The starting design was a 77-residue minibinder that lay against shikimate kinase from Bacilli, pairing its third strand with a strand of the enzyme and resting its second helix on the enzyme's C-terminal helix. Nothing described here was measured; every structure and every effect on binding was computed.

Target sequence: MRIQIIGGSGTGKSTLGKWIGQQEGIPWIDTDHYLWKDRTFTEKRSIAERYALYRSDIEQHRHYIVSGSVFSWNPDGFADRELLVFLRLNEDMRMERLIQREQARYPDFTGSNEFLDWCRTYLTATDPAMIGTLAEHRFQMEQSVSPIIQIDAALPTDVIYRHIKSAYETLSEA

Starting binder sequence: MNAKELIEKIKEIAKAEGIDDFVDFEKDDGKVIIYFTRKGFILQFVVNPNKDYDIDVVSKKIIQFFLLFYKRQKKAR

The two are predicted to dock like this:
Amino acid sequence: MRIQIIGGSGTGKSTLGKWIGQQEGIPWIDTDHYLWKDRTFTEKRSIAERYALYRSDIEQHRHYIVSGSVFSWNPDGFADRELLVFLRLNEDMRMERLIQREQARYPDFTGSNEFLDWCRTYLTATDPAMIGTLAEHRFQMEQSVSPIIQIDAALPTDVIYRHIKSAYETLSEA
Amino acid sequence: MNAKELIEKIKEIAKAEGIDDFVDFEKDDGKVIIYFTRKGFILQFVVNPNKDYDIDVVSKKIIQFFLLFYKRQKKAR
Repeated sequence: MRIQIIGGSGTGKSTLGKWIGQQEGIPWIDTDHYLWKDRTFTEKRSIAERYALYRSDIEQHRHYIVSGSVFSWNPDGFADRELLVFLRLNEDMRMERLIQREQARYPDFTGSNEFLDWCRTYLTATDPAMIGTLAEHRFQMEQSVSPIIQIDAALPTDVIYRHIKSAYETLSEA
Repeated sequence: MNAKELIEKIKEIAKAEGIDDFVDFEKDDGKVIIYFTRKGFILQFVVNPNKDYDIDVVSKKIIQFFLLFYKRQKKAR
């Protein structure tokens, strides 16, 4: 089982990836873990360094659930992927989830910050190399040699998981 | 291979299998995108007609995938 999950921030792709990894007993890898040099979130790793760390982690496993994308770092990063999962969510609902999460995390939250401003550009960003945008997600889907399943992220996690499982089992029978 | 020929073949097989109402197509930069749409999910394949492949083989594989997945969804109930 080699599955990649993409979707905008607030679609729950990391929660889903962790859930599937636990249910299947396989490694879950979150590509957000490679972005920063340390836990302070003050300095990003170089693209070459991010990809080297990703490759080192993924090469040890015959099976994986990866939430996020390394495509803009190296388009070959998912060459052995069997299924691409794209989590869709109504933009108003996605932004409400993100606002609630920021408010819960930061007691002095004023209703907006730089992260939320970036998240609001999901649909309008045009650079297909910019991670976490619809432009980048669409570009990956257009270049995919594996089947794609798009799923409504408003569905319960167990329902989303059953759709993904069914798609994977259909591949195994084909 | 011709993108028009691929779409016409898939439409023919989908109609014969009774799923044509759920199958849609899009052309994008010389590629053909094939969709199977149901409530809550969309299955999608991307086919590049500039690649060496058999139109009958590709068409049948895609429709068979849709049919097998659809059958599995019914059993999960």

Backbone hydrogen bonds joined binder Gly40, Ile42 and Gln44 to target Asp152, Gln150 and Ile148, respectively. Alongside them, binder Phe41 and Leu43 covered target Ile149, and Phe45 covered target Pro147. From the binder helix, Phe65, Leu68 and Phe69 met the target between Ser166 and Leu171, while Arg72 reached two target glutamates. Each subsequent design was made from, and compared with, the best one so far, called the parent. Swaps are always in the binder, and residues numbered above 77 belong to the target.

The first swap, F65I, replaced a ring on the binder helix that lay against target Thr170 and Leu171. The design was predicted to bind more loosely than the parent and was set aside. Isoleucine kept Leu171 and reached Ala174 but left Thr170, and binder Leu43 lost its contact with target Ile149. A shorter, branched side chain probably covered this surface less well than the ring, although both are hydrophobic.

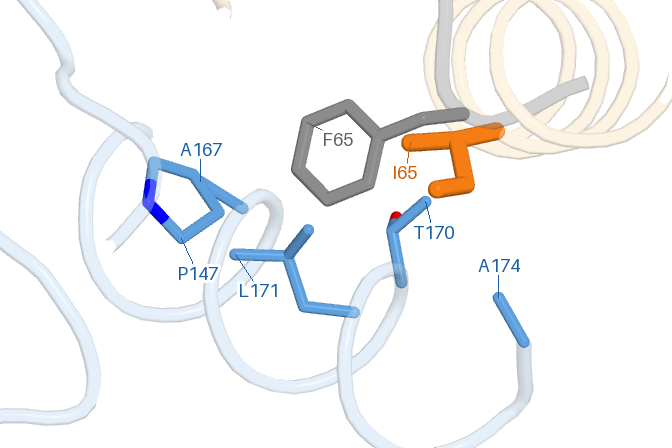
F65I beside target Pro147, Ala167, Thr170, Leu171 and Ala174, with the old side chain gray, the new one orange and target residues blue. The close-ups each come from a single predicted structure, whose polar contacts are dashed; only those that persist from model to model count as bonds in the text.

V46N/F69L changed a strand valine that touched target Glu142 and a helix phenylalanine that touched Ile149, Ser166 and Ala167. The computed effect on binding was neutral, and the parent was retained. Asn46 hydrogen-bonded to the backbone of target Met141 and Ser144, while Leu69 settled against Ser166 and Thr170. The hydrogen bonds from binder Lys31 to Gln143 and from Gly40 to Asp152 disappeared, so gains and losses may have cancelled.

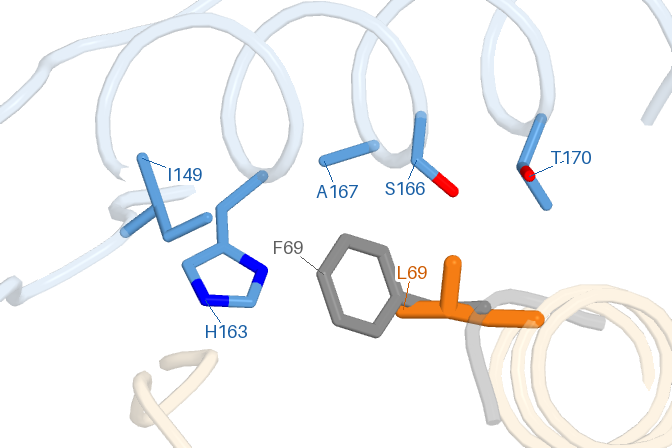
F69L with target Ile149, His163, Ser166, Ala167 and Thr170.

F65G removed the side chain that covered target Thr170 and Leu171. In the prediction, this form performed far worse than the parent, and it could not be placed reliably on the target. Glycine offers almost no packing surface and tends to destabilize helices, either of which could have contributed.

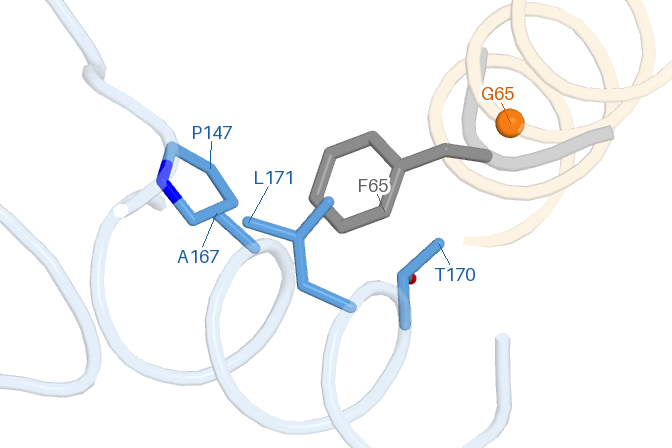
F65G with target Pro147, Ala167, Thr170 and Leu171.

F45Y/R72Y added a hydroxyl to the ring on target Pro147 and replaced an arginine that formed salt bridges with Glu169 and Glu173, hydrogen-bonded to Thr170 and touched Ser166. Predicted affinity stayed about where it was, and neither swap was kept. Tyr45 remained on the proline, whereas Tyr72 lay against target Arg162, His163 and Ser166. Binder Phe41 also gained contacts with Ile151 and Leu155. The added packing may have compensated for the missing salt bridges.

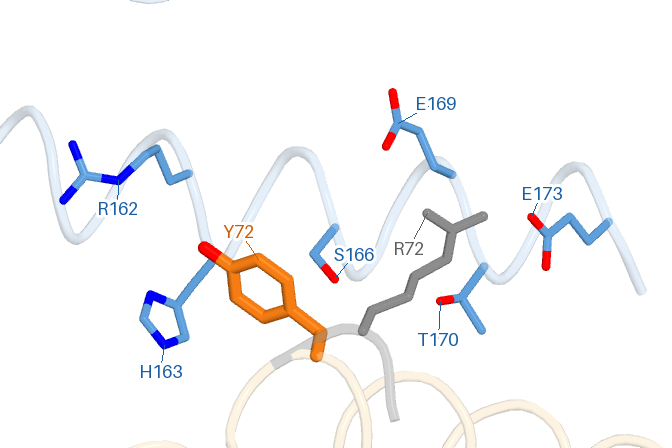
R72Y with target Arg162, His163, Ser166, Glu169, Thr170 and Glu173.

F45L put an aliphatic side chain in place of the strand's ring on target Pro147. Modelled binding was weaker than the parent's. Leucine still touched the proline, and no contact changed elsewhere, so the contacts alone did not explain the loss. Aromatic faces often pack well on proline rings, and leucine may have been a poorer partner.

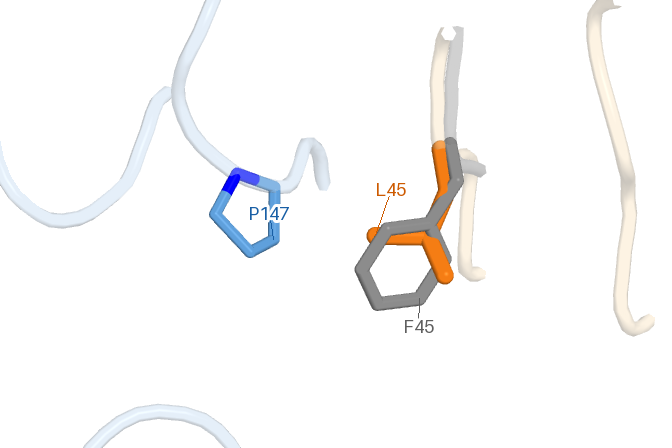
F45L beside target Pro147.

F41M/F65Y altered two binder rings, one on target Ile149 and His163, the other on Thr170 and Leu171. The predicted effect was unfavorable. Met41 kept only His163, and neighboring Gly40 lost its backbone bond to Asp152. Tyr65 held both of its old partners, added Ala174 and hydrogen-bonded to the backbone of Ala167. Reduced cover over Ile149 or the cost of burying a hydroxyl could have been responsible, but the two swaps were not tested separately.

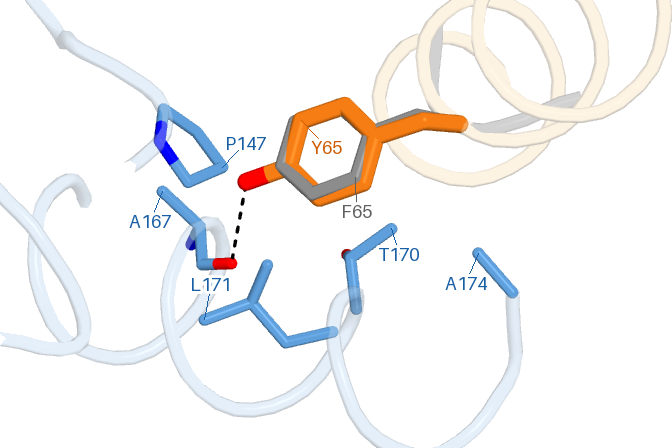
F65Y with target Pro147, Ala167, Thr170, Leu171 and Ala174.

F65R introduced a long, positively charged side chain where phenylalanine met target Thr170 and Leu171. This form was computed to perform far worse than the parent, and no dependable binding arrangement emerged. The largely nonpolar patch probably offered little compensation for stripping water from a guanidinium group.

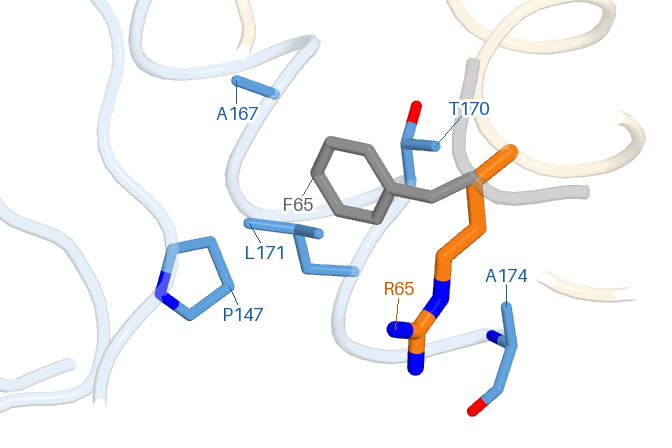
F65R with target Pro147, Ala167, Thr170, Leu171 and Ala174.

R72L exchanged the arginine that bridged target Glu169 and Glu173 for a shorter, nonpolar residue. Predicted affinity fell sharply, and the binder's position on the target became uncertain. Leucine could supply neither the salt bridges nor the hydrogen bond to Thr170. Because the design containing Tyr72 had held level, charge did not seem indispensable; leucine presumably also lacked the alternative packing available to the larger ring.

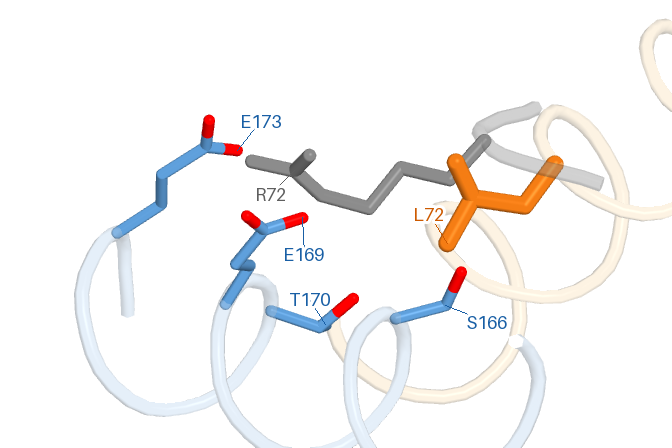
R72L laid onto the parent's pose, with target Ser166, Glu169, Thr170 and Glu173.

F69M placed a flexible thioether where the ring had touched target Ile149, Ser166 and Ala167. The design was predicted to bind more tightly and became the new parent. Met69 lay along Ser166, Ala167 and Thr170, while binder Phe65 gained Ala167 and Leu68 gained Glu173. Methionine may have let the two helices fit together better, outweighing losses that included the hydrogen bonds from binder Gly40 to Asp152 and from Gln73 to His163.

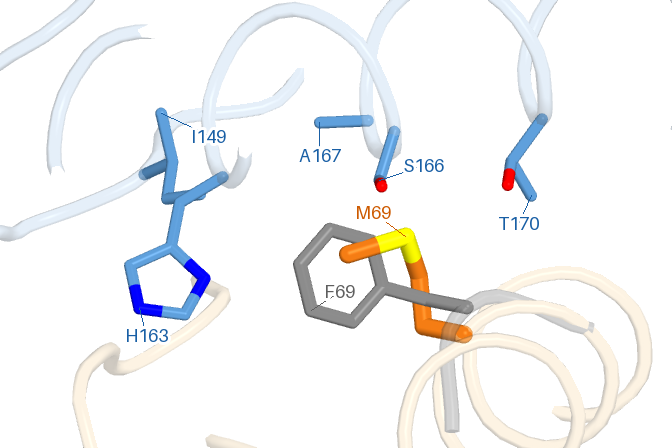
F69M with target Ile149, His163, Ser166, Ala167 and Thr170.

A76E added a negative charge near the end of the binder helix, where alanine had no consistent contact with the target. The computed effect was neutral, and the swap was not carried forward. Glutamate found no lasting partner either, and probably remained in solvent.

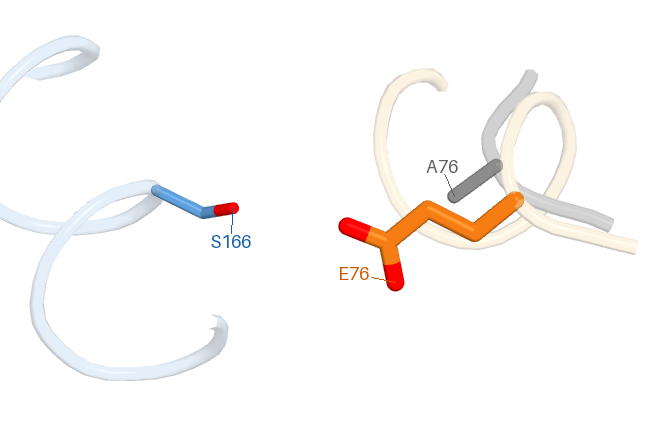
A76E with target Ser166.

L68F/M69H changed adjacent helix residues, the leucine on target Thr170, Glu173 and Ala174 and the methionine on Ser166, Ala167 and Thr170. This form fared far worse than the parent in the prediction and yielded no trustworthy model of the complex. Two rigid rings, one of them polar, may have disrupted the fit between the helices, though neither swap could be blamed individually.

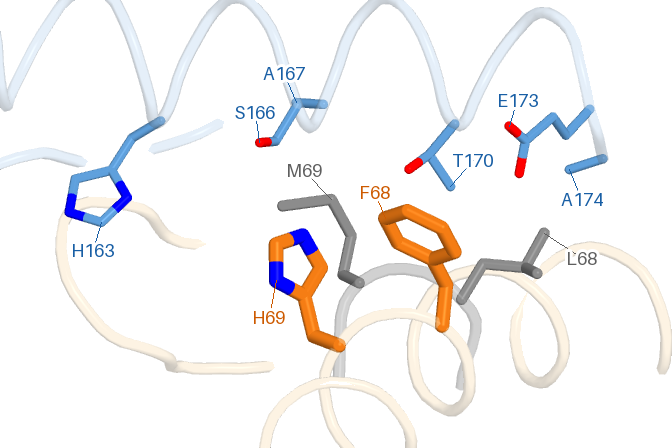
L68F/M69H laid onto the parent's pose, with target His163, Ser166, Ala167, Thr170, Glu173 and Ala174.

V46N, now on its own, replaced the valine against target Glu142. Expected affinity was essentially unchanged, and valine stayed. Asparagine again hydrogen-bonded to the backbone of target Met141 and Ser144. Such bonds replace ones that both partners would otherwise make with water, which may be why they brought no net benefit.

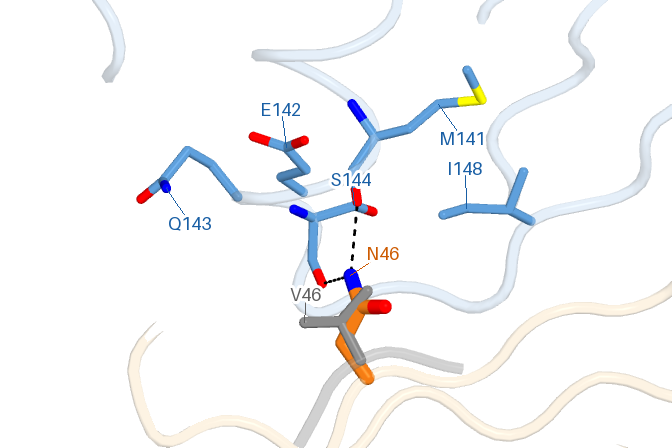
V46N with target Met141, Glu142, Gln143, Ser144 and Ile148.

I42Q/Q44F changed the two strand residues whose backbones paired with target Gln150 and Ile148. The Gln44 side chain also touched Ile148 and hydrogen-bonded to Gln150. Binding was predicted to be far looser than the parent's. The backbone pairing survived, Gln42 made its own hydrogen bond to Gln150, and Phe44 lay on Met141 and Ile148. Loss of the original Gln44 bond, and of that from binder Lys31 to Gln143, may have mattered, but the contacts did not account for so large a decline.

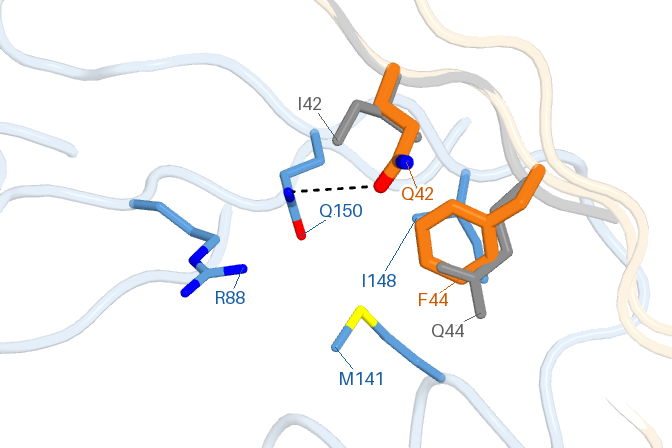
I42Q/Q44F with target Arg88, Met141, Ile148 and Gln150.

D28F/R77E replaced an aspartate on the binder's first strand, close to the like charge of target Glu142, and a terminal arginine with no regular target partner. The predicted effect was favorable, and this design became the parent, with Met69 retained. Phe28 rested against Glu142, while Glu77 remained unengaged. Exchanging repulsion for packing was the most direct explanation, although a longer-range effect of the terminal charge reversal could not be excluded.

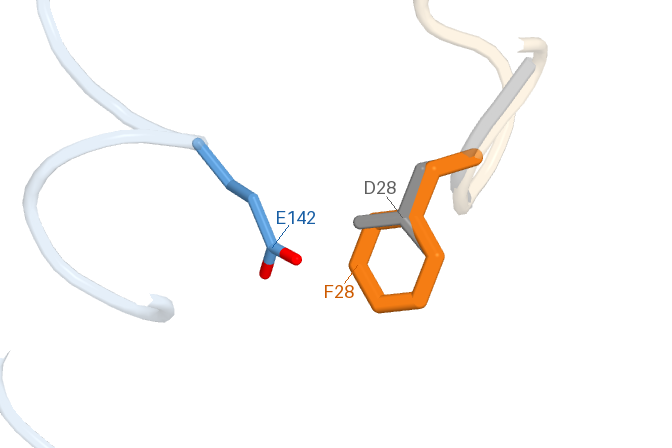
D28F beside target Glu142.

G40T added a side chain to a loop residue that had only grazed target Gln150, Ile151, Asp152, Leu155 and His163. The modelled form performed on a par with the parent and was not adopted. Threonine touched Leu155 and His163 and hydrogen-bonded to the histidine. These gains may have been offset by the strain of fitting a branched residue into a loop position suited to glycine.

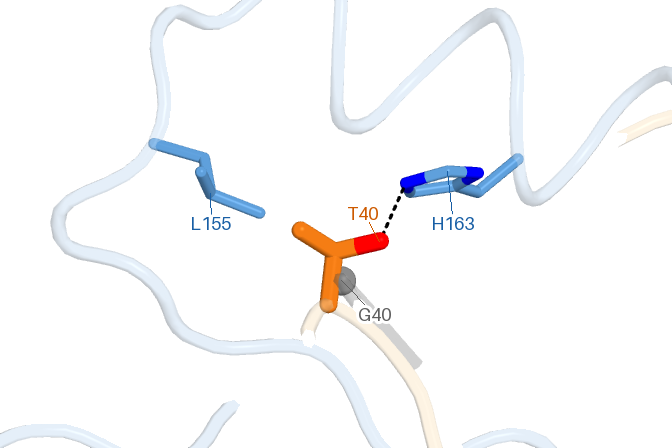
G40T with target Leu155 and His163.

F65K replaced the ring that, in this parent, spanned target Ala167, Thr170, Leu171 and Ala174. Computed affinity dropped steeply. Lysine retained only Thr170 and Leu171, and binder Leu43 came away from Ile149. As with arginine, a narrow chain ending in a charge seemed a poor match for this nonpolar surface.

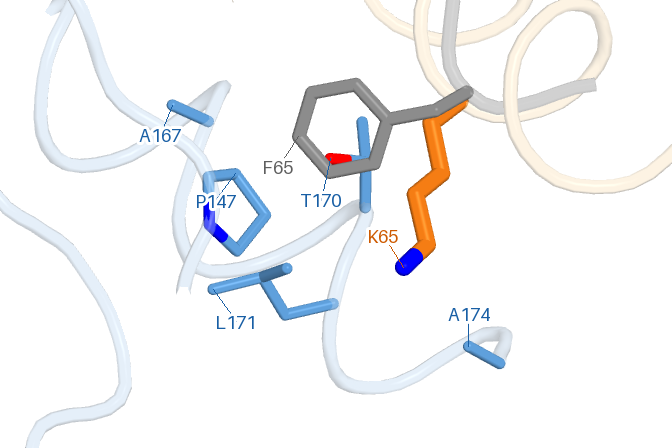
F65K with target Pro147, Ala167, Thr170, Leu171 and Ala174.

Q73L/A76E changed two helix residues, neither of which had a persistent target contact in the parent. The design was predicted to bind far more weakly. Leu73 found no partner, while Glu76 gained a hydrogen bond to target His163, so the contacts left the decline unexplained. The earlier neutral result for A76E cast suspicion on Q73L, but that result came from a parent without Phe28 or the adjacent Glu77.

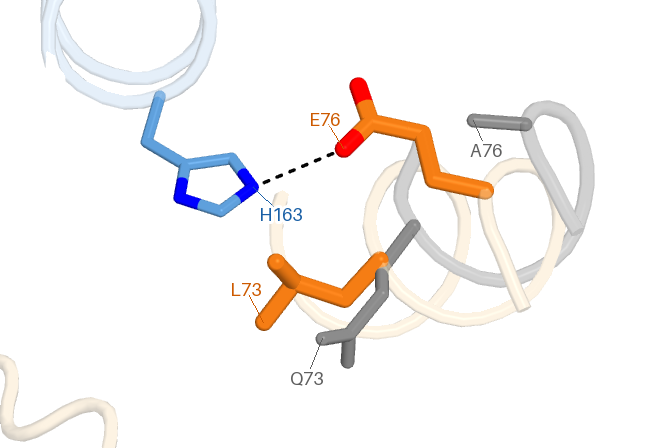
Q73L/A76E with target His163.

M69V/R72E shortened the residue lying on target Ser166, Ala167 and Thr170 and reversed the charge that paired with Glu169 and Glu173. The computed effect was strongly unfavorable, with no reliable placement of the binder. Glu72 would probably have been repelled by the two target glutamates, and valine has less reach and less preference for helices than methionine. Their separate contributions were unresolved.

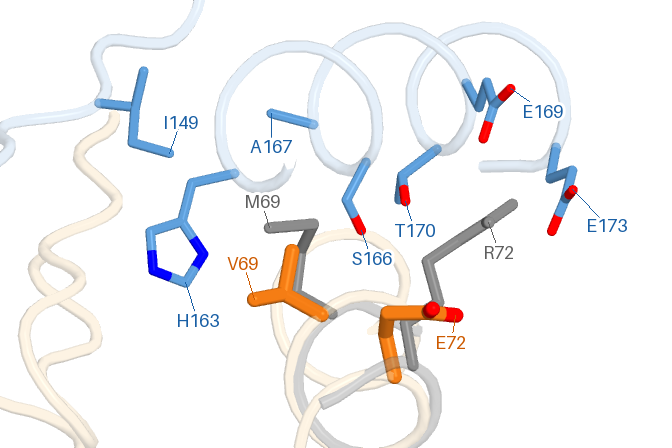
M69V/R72E laid onto the parent's pose, with target Ile149, His163, Ser166, Ala167, Glu169, Thr170 and Glu173.

The best design overall was therefore D28F/F69M/R77E. It was predicted to bind far better than the starting design, and its interface was modelled with confidence.

Final binder sequence: MNAKELIEKIKEIAKAEGIDDFVDFEKFDGKVIIYFTRKGFILQFVVNPNKDYDIDVVSKKIIQFFLLMYKRQKKAE

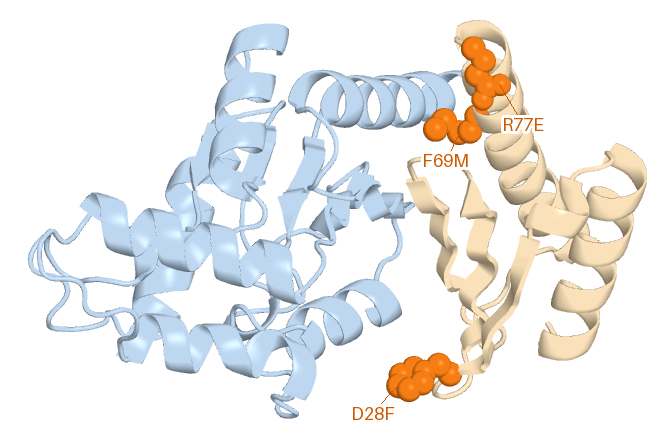
The whole final complex, with the target pale blue, the binder pale orange and the side chains of D28F/F69M/R77E as orange spheres.

Taken together, the predictions favored a binder that paired with the target's strand and fitted closely against its C-terminal helix. The strand was held by backbone bonds from binder positions 42 and 44, with Phe41 and Leu43 over target Ile149 and an aromatic ring at position 45 on Pro147. On the binder helix, the preferred arrangement was phenylalanine at 65, leucine at 68, flexible methionine at 69 and arginine at 72 facing target Glu169 and Glu173, although tyrosine at 72 was tolerated alongside F45Y. Near target Glu142, phenylalanine at binder position 28 was favored over aspartate, at least in company with R77E.

The predictions argued against replacing Phe65, above all with glycine or a positive charge, and against leucine at 45 or 72. They also disfavored the pairs F41M/F65Y, I42Q/Q44F, L68F/M69H, M69V/R72E and Q73L/A76E. Extra hydrogen bonds from binder positions 40 and 46, at the ends of the paired strand, brought no predicted gain.